The starting design is a 73-residue helical minibinder that lies against a DUF4132 domain-containing protein from a Streptosporangiales bacterium.

Target sequence: MQNPRWHRVVGNLVYTLMYERALDDDLVEHRANALLVEPFHGFSQDEEYAAINETLMSGDELTGLPPTPQHGEEHLRDFLTRVRDRLDAKRPWPDLPFVTRDDSEWNAFTGGPVIARLHSDEGAVRSHLRRHFGPVEVAEGRRKVLILRLRSGDEVALITPWWRDNEEHIAVIQHPDSDRSANEVLTAFRDATGYGADAITDLTAGRSGMS

Starting design: SIEEKIEYFQNFIDYMESPDAEDLKKIVKLILKEGKLTPEEKEQLKNSIDFAIKNKGVDKEDFKDIYKLIDKN

A model of the two together, with the target as the first chain:
């Protein structure tokens, strides 16, 4: 049976405990803050909270996730409960400039307009956004994608390689179902990410194929 | 699966402000024991270690043997 999507949130969180000796209040606070400020790849704050809560309500075994032999089921469950309670105590949660979406959502971006060329490589983007790219399969082979939902509500996909003359540069692709103009989406992208004009070739003016 | 454990490793590095270099090396070794990695999977591991060295305060000298182990896999 395939692991459900919530398994990845709780699996990631339990995985971070592998070498922690004590599941104390300082660790609870640290993990709760991290879940709010830098959600795991492909999850929003709300999705992480829901995954933790559903796991706790379901009674599913936590020790059956990635192996963490130094912490027993009762201790892991208590820790998750305390993290959930701490997340509740921190409401209202901060409004993030963007969150990442699951890599599988790339399928919905196929054929979307390329609105910008980002003059940065995968590693530099990871340093700037603090988010990593994930692998996807396309007709031409394997690529790497980072899908963002911006604070504006717009969605963009960053994908590499794309440009034959520089395989490190990244394409910024607008969701094809968007009813927003390419200029509006690119502006929202720059506002949310902090990328300036010197980092980007604006391709919104040359987009005759948008429709 | 190897793919799943690499994703956990990448999230671990992003999530941790100052990860312990010895913990990172132990995790990489556990992944390498799972089996043979594809060239892309080796690149993902190396890129994540590169990122940790650049942004997370770990010393690159602590990792040169790990790069060799990844390549040798």
């Amino acid at each position: 049976m395939q692991n459900p999507r919530w398994h990845r949130v709780v699996g990631n969180l339990v995985y971070t405990l592998m070498y922690e000796r004590a599941l104390d209040d300082d660790l609870v606070e640290h993990r709760a803050n991290a879940l709010l400020v830098e959600p795991f790849h492909g999850f929003s704050q709300d999705e992480e909270y829901a995954a933790i809560n559903e796991t706790l309500m379901s009674g599913d075994e936590l020790t059956g996730l990635p192996p963490t032999p130094q912490h027993g089921e009762e201790h892991l469950r208590d820790f998750l409960t305390r993290v959930r309670d701490r997340l509740d105590a921190k409401r209202p949660w901060p409004d993030l400039p963007f969150v990442t979406r699951d890599d599988s959502e790339w399928n919905a971006f196929t054929g979307g307009p390329v609105i910008a060329r980002l003059h940065s490589d995968e590693g530099a983007v990871r340093s700037h956004l603090r988010r990593h790219f994930g692998p996807v399969e396309v007709a031409e082979g394997r690529r790497k994608v980072l899908i963002l939902r911006l604070r504006s509500g717009d969605e963009v996909a960053l994908i590499t390689p794309w440009w034959r003359d520089n395989e490190e540069h990244i394409a910024v692709i607008q969701h094809p179902d968007s009813d927003r103009s390419a200029n509006e989406v690119l502006t929202a992208f720059r506002d949310a990410t902090g990328y300036g004009a010197d980092a980007i070739t604006d391709l919104t003016a040359g987009r005759s194929g948008m429709s | 699966s190897i793919e799943e454990k690499i994703e956990y490793f990448q999230n671990f590095i992003d999530y941790m402000e100052s990860p312990d270099a010895e913990d990172l090396k132990k995790i990489v070794k556990l992944i390498l024991k799972e089996g043979k990695l594809t060239p892309e999977e080796k690149e993902q591991l190396k890129n994540s270690i590169d990122f940790a060295i650049k942004n997370k305060g770990v010393d690159k000298e602590d990792f040169k043997d790990i790069y060799k182990l990844i390549d040798k896999n």

All structures described here are computed, and each change in binding is a prediction that no experiment has checked.

The binder's first helix runs through the middle of the site. Its Y8 and F12 rest against the target helix bearing N12, Y15 and T16, and its own Y15 reaches toward target R31, A34 and F40. Polar residues of the same binder helix, E7, Q10 and D14, meet target R126 and H132. The second helix covers target Y19, while the third passes target R126, S127 and R142. Each step makes one mutation in the reference, the best design up to that point, which is initially the starting design.

## Step 1: Y15D

Binder Y15, in the first helix, lies against target T16, R31, A34 and F40 and hydrogen bonds to the R31 backbone. Replacing it with aspartate is predicted to weaken binding, and the variant cannot be placed on the target with confidence. A short, charged side chain probably cannot fill the space the ring occupies, and it would be costly to bury beside A34 and F40.

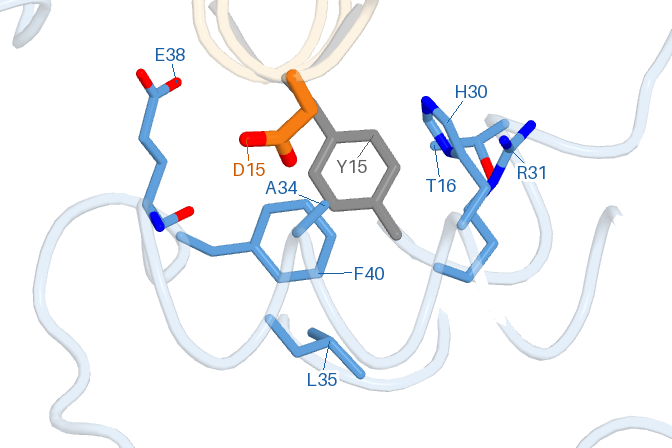
Binder Y15D, laid onto the earlier design's pose near target T16, R31, A34 and F40, with the old side chain in gray, the new one in orange and target residues in blue. In every panel, a dashed line is a polar contact in that particular model; only those that persist from model to model count as bonds in the text.

## Step 2: Y8W

Y8W enlarges a first-helix ring that touches target G11, N12, Y15 and P66. The variant scores level with the reference and is not kept. Tryptophan retains the contacts with N12, Y15 and P66, though not with G11, which suggests that this patch accommodates a larger ring without rewarding it.

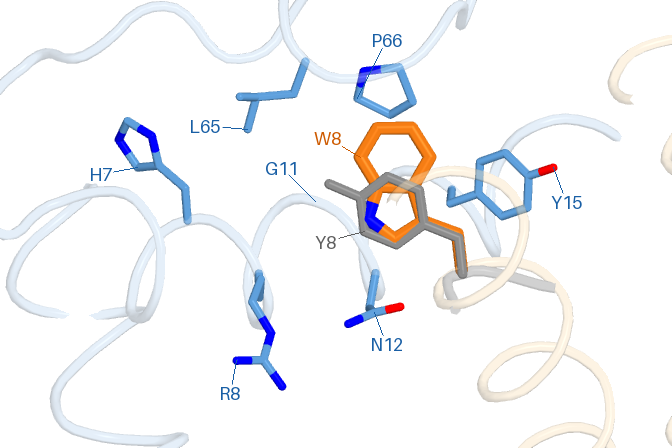
Binder Y8W beside target G11, N12, Y15 and P66.

## Step 3: E17L

Binder E17 sits in the loop after the first helix and has no consistent partner on the target. Its mutation to leucine brings a large predicted loss, and no reliable binding arrangement emerges. The contacts do not explain this. One possibility is that the loop needs a polar, solvent-facing residue here to keep its shape.

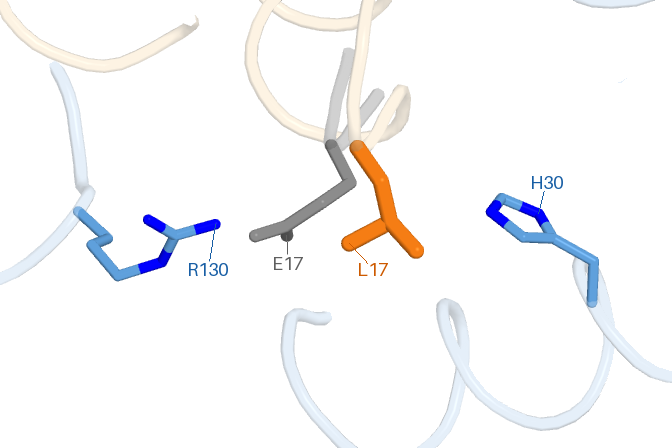
Binder E17L, laid onto the earlier design's pose, with target H30 and R130.

## Step 4: E7I

E7I puts a branched hydrophobic residue in place of a first-helix glutamate that hydrogen bonds to target H132. The predicted effect is strongly negative, and the position of the binder becomes uncertain. Isoleucine cannot hydrogen bond through its side chain, so it is probably a poor match for this polar part of the target.

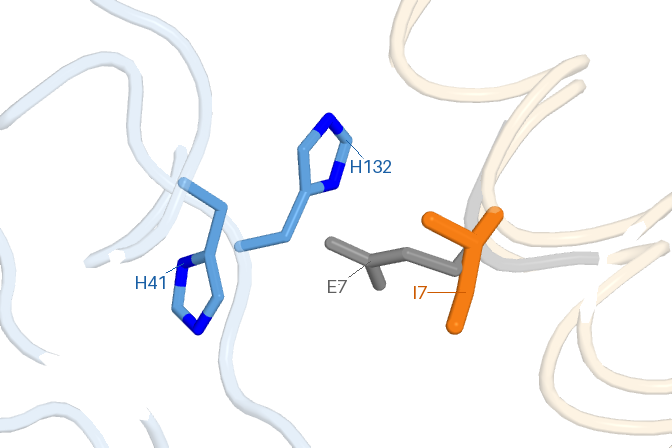
Binder E7I with target H41 and H132.

## Step 5: F51L

In the binder's third helix, F51 leans against target R126 and S127. With leucine in its place, the design scores below the reference and lacks a dependable modelled placement. Since leucine is also hydrophobic, the likely difference is shape: a flat aromatic ring can lie along an arginine side chain in a way that a smaller, branched group cannot.

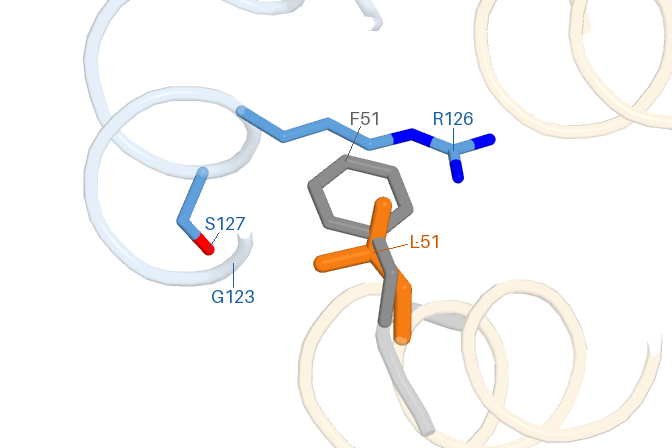
Binder F51L beside target G123, R126 and S127.

## Step 6: E40L

Binder E40, also in the third helix, lies along target R142 and forms a salt bridge with it. E40L leaves predicted binding essentially unchanged and is not carried forward. The leucine touches R142 and K144, while binder E3 takes up a salt bridge with R142. Elsewhere, binder F12 gains contact with target Y19, and binder N11 and Y15 lose hydrogen bonds to the target backbone. These changes may offset one another, and the arginine appears able to find another acidic partner.

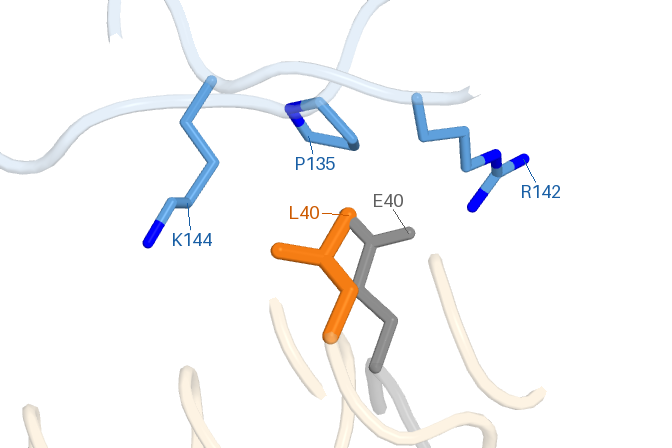
Binder E40L with target P135, R142 and K144.

## Step 7: K26F

K26F introduces an aromatic ring into the second helix, where the binder's lysine rests against target Y19. The mutation is predicted to weaken binding severely, leaving no trustworthy model of the complex. Although a ring might seem a natural partner for tyrosine, lysine offers a flexible chain with a charged tip that can stay in water. A rigid, bulky phenylalanine may not fit the same space.

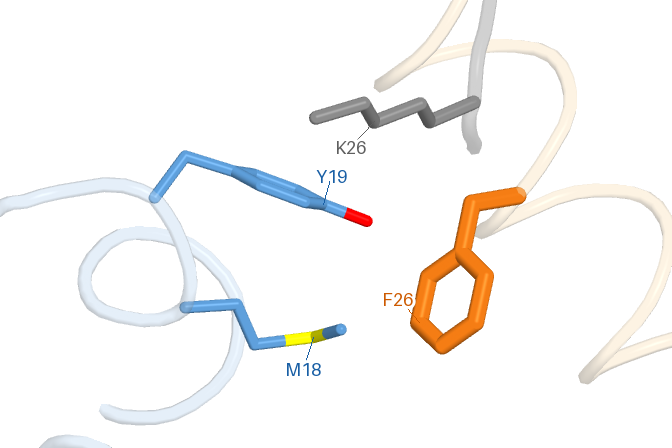
Binder K26F beside target M18 and Y19.

## Step 8: I27V

The neighbouring binder residue, I27, touches both Y15 and Y19 of the target. Shortening it to valine produces neither a predicted gain nor a loss, so the reference stands. Valine still reaches target Y15 but no longer Y19. Binder N11 and Y15 also lose hydrogen bonds to the target backbone, and binder F51 loses contact with target S127. The interface seems to tolerate a slightly smaller hydrophobic residue here.

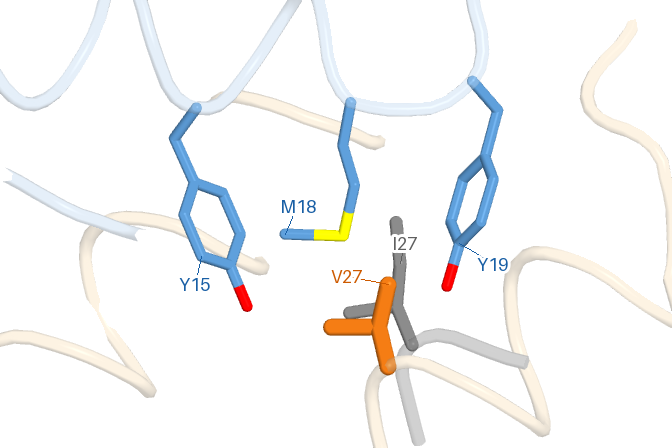
Binder I27V with target Y15, M18 and Y19.

## Step 9: M16Q

Binder M16, in the loop just after the first helix, only grazes target E20 and R31. M16Q is predicted to strengthen binding greatly, and this variant becomes the reference. The glutamine hydrogen bonds to the backbone of target T16, so a plausible reason is that a loosely engaged methionine has given way to a side chain of similar length with a specific polar partner.

The surrounding contacts shift as well and may contribute. Binder E7 exchanges its hydrogen bond to target H132 for a salt bridge with R8, and binder F12 reaches target Y19. Binder Y15 now hydrogen bonds to the backbone of target A34 instead of that of R31, while binder N11 loses its bond to the backbone of target H41.

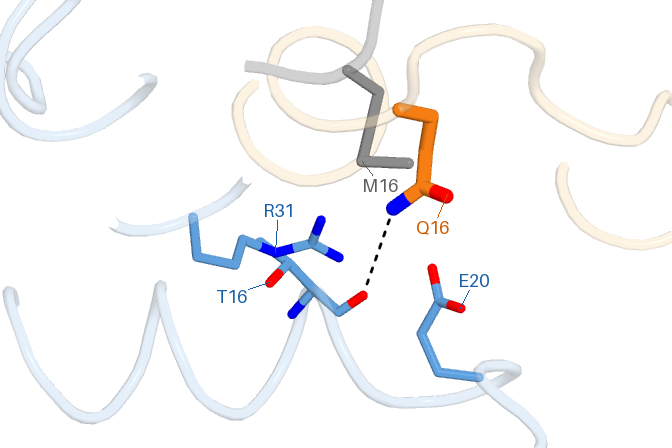
Binder M16Q among target T16, E20 and R31.

## Step 10: F9L

Binder F9, in the first helix, makes only marginal contact with target Y15. The leucine variant scores far below the new reference. Its contact with that tyrosine is just as marginal, so the interface offers no explanation. The phenylalanine may instead support the binder's own core and hold the helices in position.

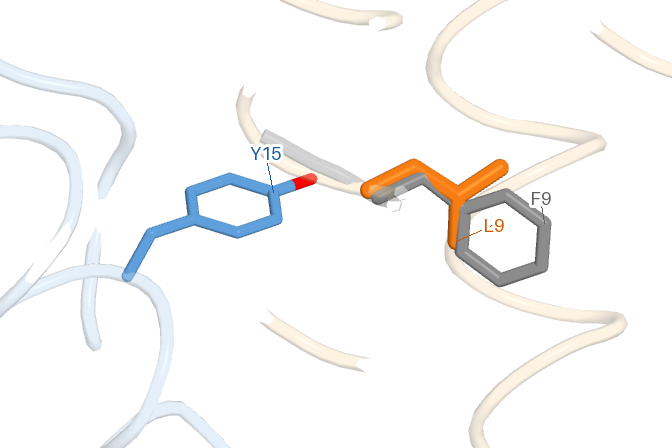
Binder F9L near target Y15.

## Step 11: E7D

Binder E7 now forms a salt bridge with target R8, and E7D keeps its charge while shortening it by one methylene group. The result is a predicted loss. Aspartate hydrogen bonds to target N12 and H132 but no longer pairs with R8. Taken with the larger loss for isoleucine, this suggests that the position benefits from both the polarity and the reach of glutamate.

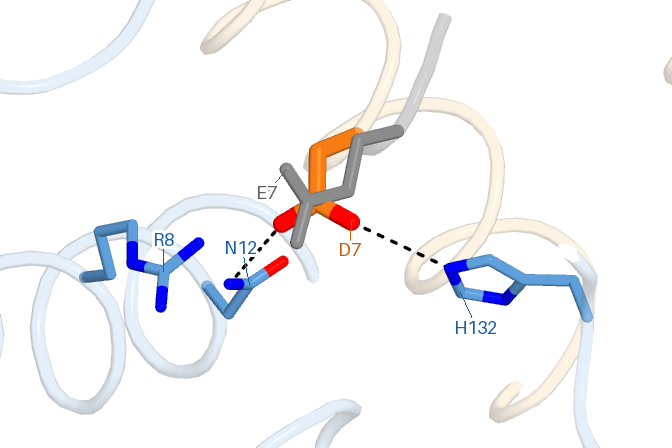
Binder E7D with target R8, N12 and H132.

## Step 12: D14S

D14S replaces a first-helix aspartate, salt bridged to target R126, with a small neutral residue. The predicted effect is positive, and the variant, carrying both M16Q and D14S, becomes the reference. Serine hydrogen bonds to R126, and binder F51 and N55 both gain contact with target R130. The smaller side chain may let the third helix settle closer to the target, and it may be easier to shield from water than a carboxylate.

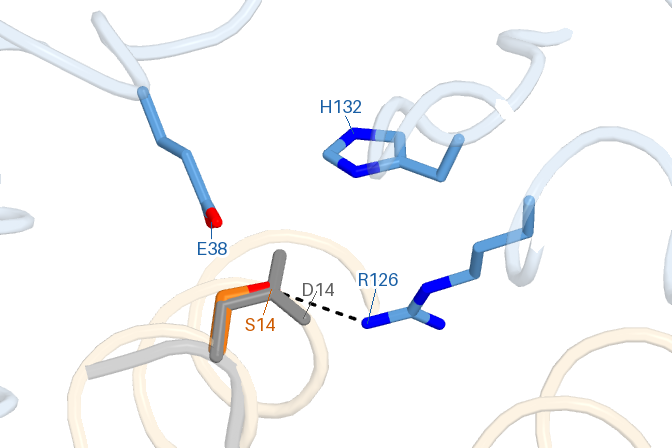
Binder D14S beside target E38, R126 and H132.

## Step 13: Y8L

Y8L removes the aromatic ring from the binder residue that rests on target N12, Y15 and P66. Predicted binding holds steady, and the mutation is not adopted. Leucine keeps N12 and Y15 and touches L65 instead of P66. With tyrosine, tryptophan and leucine performing alike, this patch seems to accept hydrophobic bulk of several shapes. Binder E7 also moves from target R8 back to H132, suggesting that the R8 salt bridge alone does not account for the preference for glutamate.

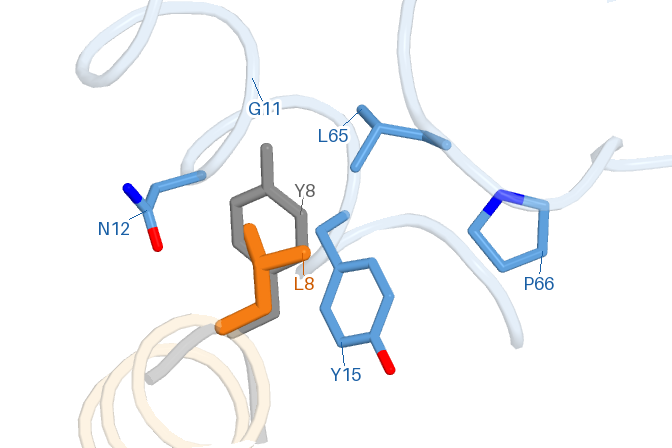
Binder Y8L with target N12, Y15, L65 and P66.

## Step 14: Y15F

In the reference, binder Y15 is surrounded by target T16, R31, A34, L35 and F40, and its hydrogen bonds include those to the backbone of A34 and E38. Y15F, which deletes the hydroxyl, scores about the same and leaves the reference in place. Phenylalanine gives up the bonds to A34 and E38, keeps the surrounding contacts and adds target L13. Farther away, binder Q10 loses its contacts with target R126 and its hydrogen bond to H132, while binder N47 meets R126 and binder E43 pairs with target K144 but approaches the like-charged E122. Set beside the aspartate result, this implies that the ring matters more than the hydroxyl.

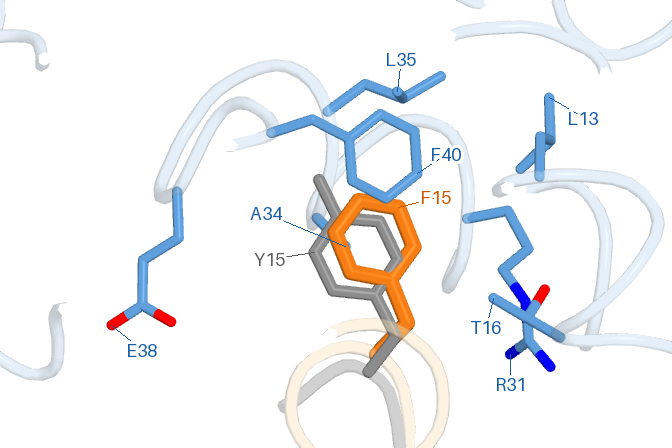
Binder Y15F among target L13, T16, R31, A34, L35, E38 and F40.

## Step 15: F51D

Binder F51 now touches target R126, S127 and R130, and F51D places a negative charge near these arginines. A large predicted loss follows, and the mutation is discarded. Aspartate does form a salt bridge with R126, and binder K54 gains a hydrogen bond to target S127. However, position 51 loses S127 and R130, and binder Q10 and S14 both lose their hold on R126. As with leucine, the likely cause is the missing aromatic surface, for which a charge pair does not compensate.

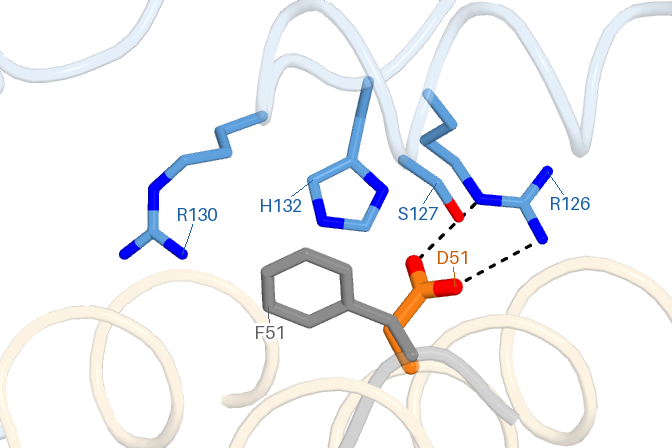
Binder F51D with target R126, S127, R130 and H132.

## The final design and what the target favors

The best design overall is that of step 12, which carries M16Q and D14S. It scores far above the starting design, and its interface is predicted with confidence.

Final design: SIEEKIEYFQNFISYQESPDAEDLKKIVKLILKEGKLTPEEKEQLKNSIDFAIKNKGVDKEDFKDIYKLIDKN

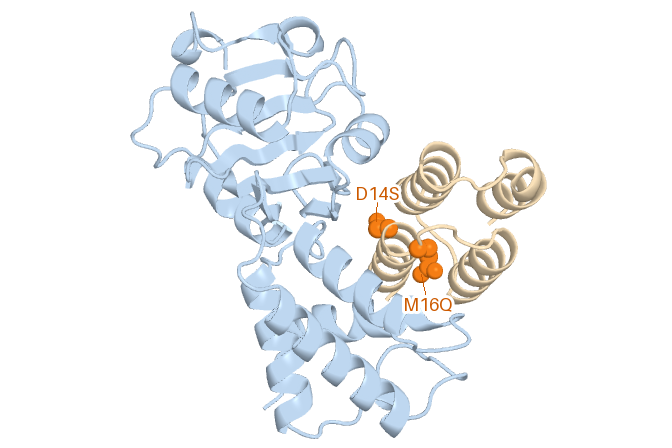
The whole final complex, with the target in pale blue, the binder in pale orange and the side chains that differ from the start as orange spheres.

The predictions favor aromatic rings at two binder positions: tyrosine or phenylalanine at 15, among target T16, R31, A34, L35 and F40, and phenylalanine at 51, against target R126, S127 and R130. Around these they favor well-fitted polar residues: glutamine at 16 to reach the backbone of target T16, serine at 14 beside R126, and a full-length glutamate at 7 near R8 and H132. Binder positions 8 and 27, which lie against target Y15, accept each of the hydrophobic residues tried, and position 40 takes glutamate or leucine.

The predictions argue against trading either ring for an acid, even beside the target's arginines, and against shrinking F51 to leucine. They also disfavor the hydrophobic replacements tried at binder E7, E17 and K26. Finally, they favor keeping binder F9 and E17, both of which are sensitive to mutation despite having little direct contact with the target.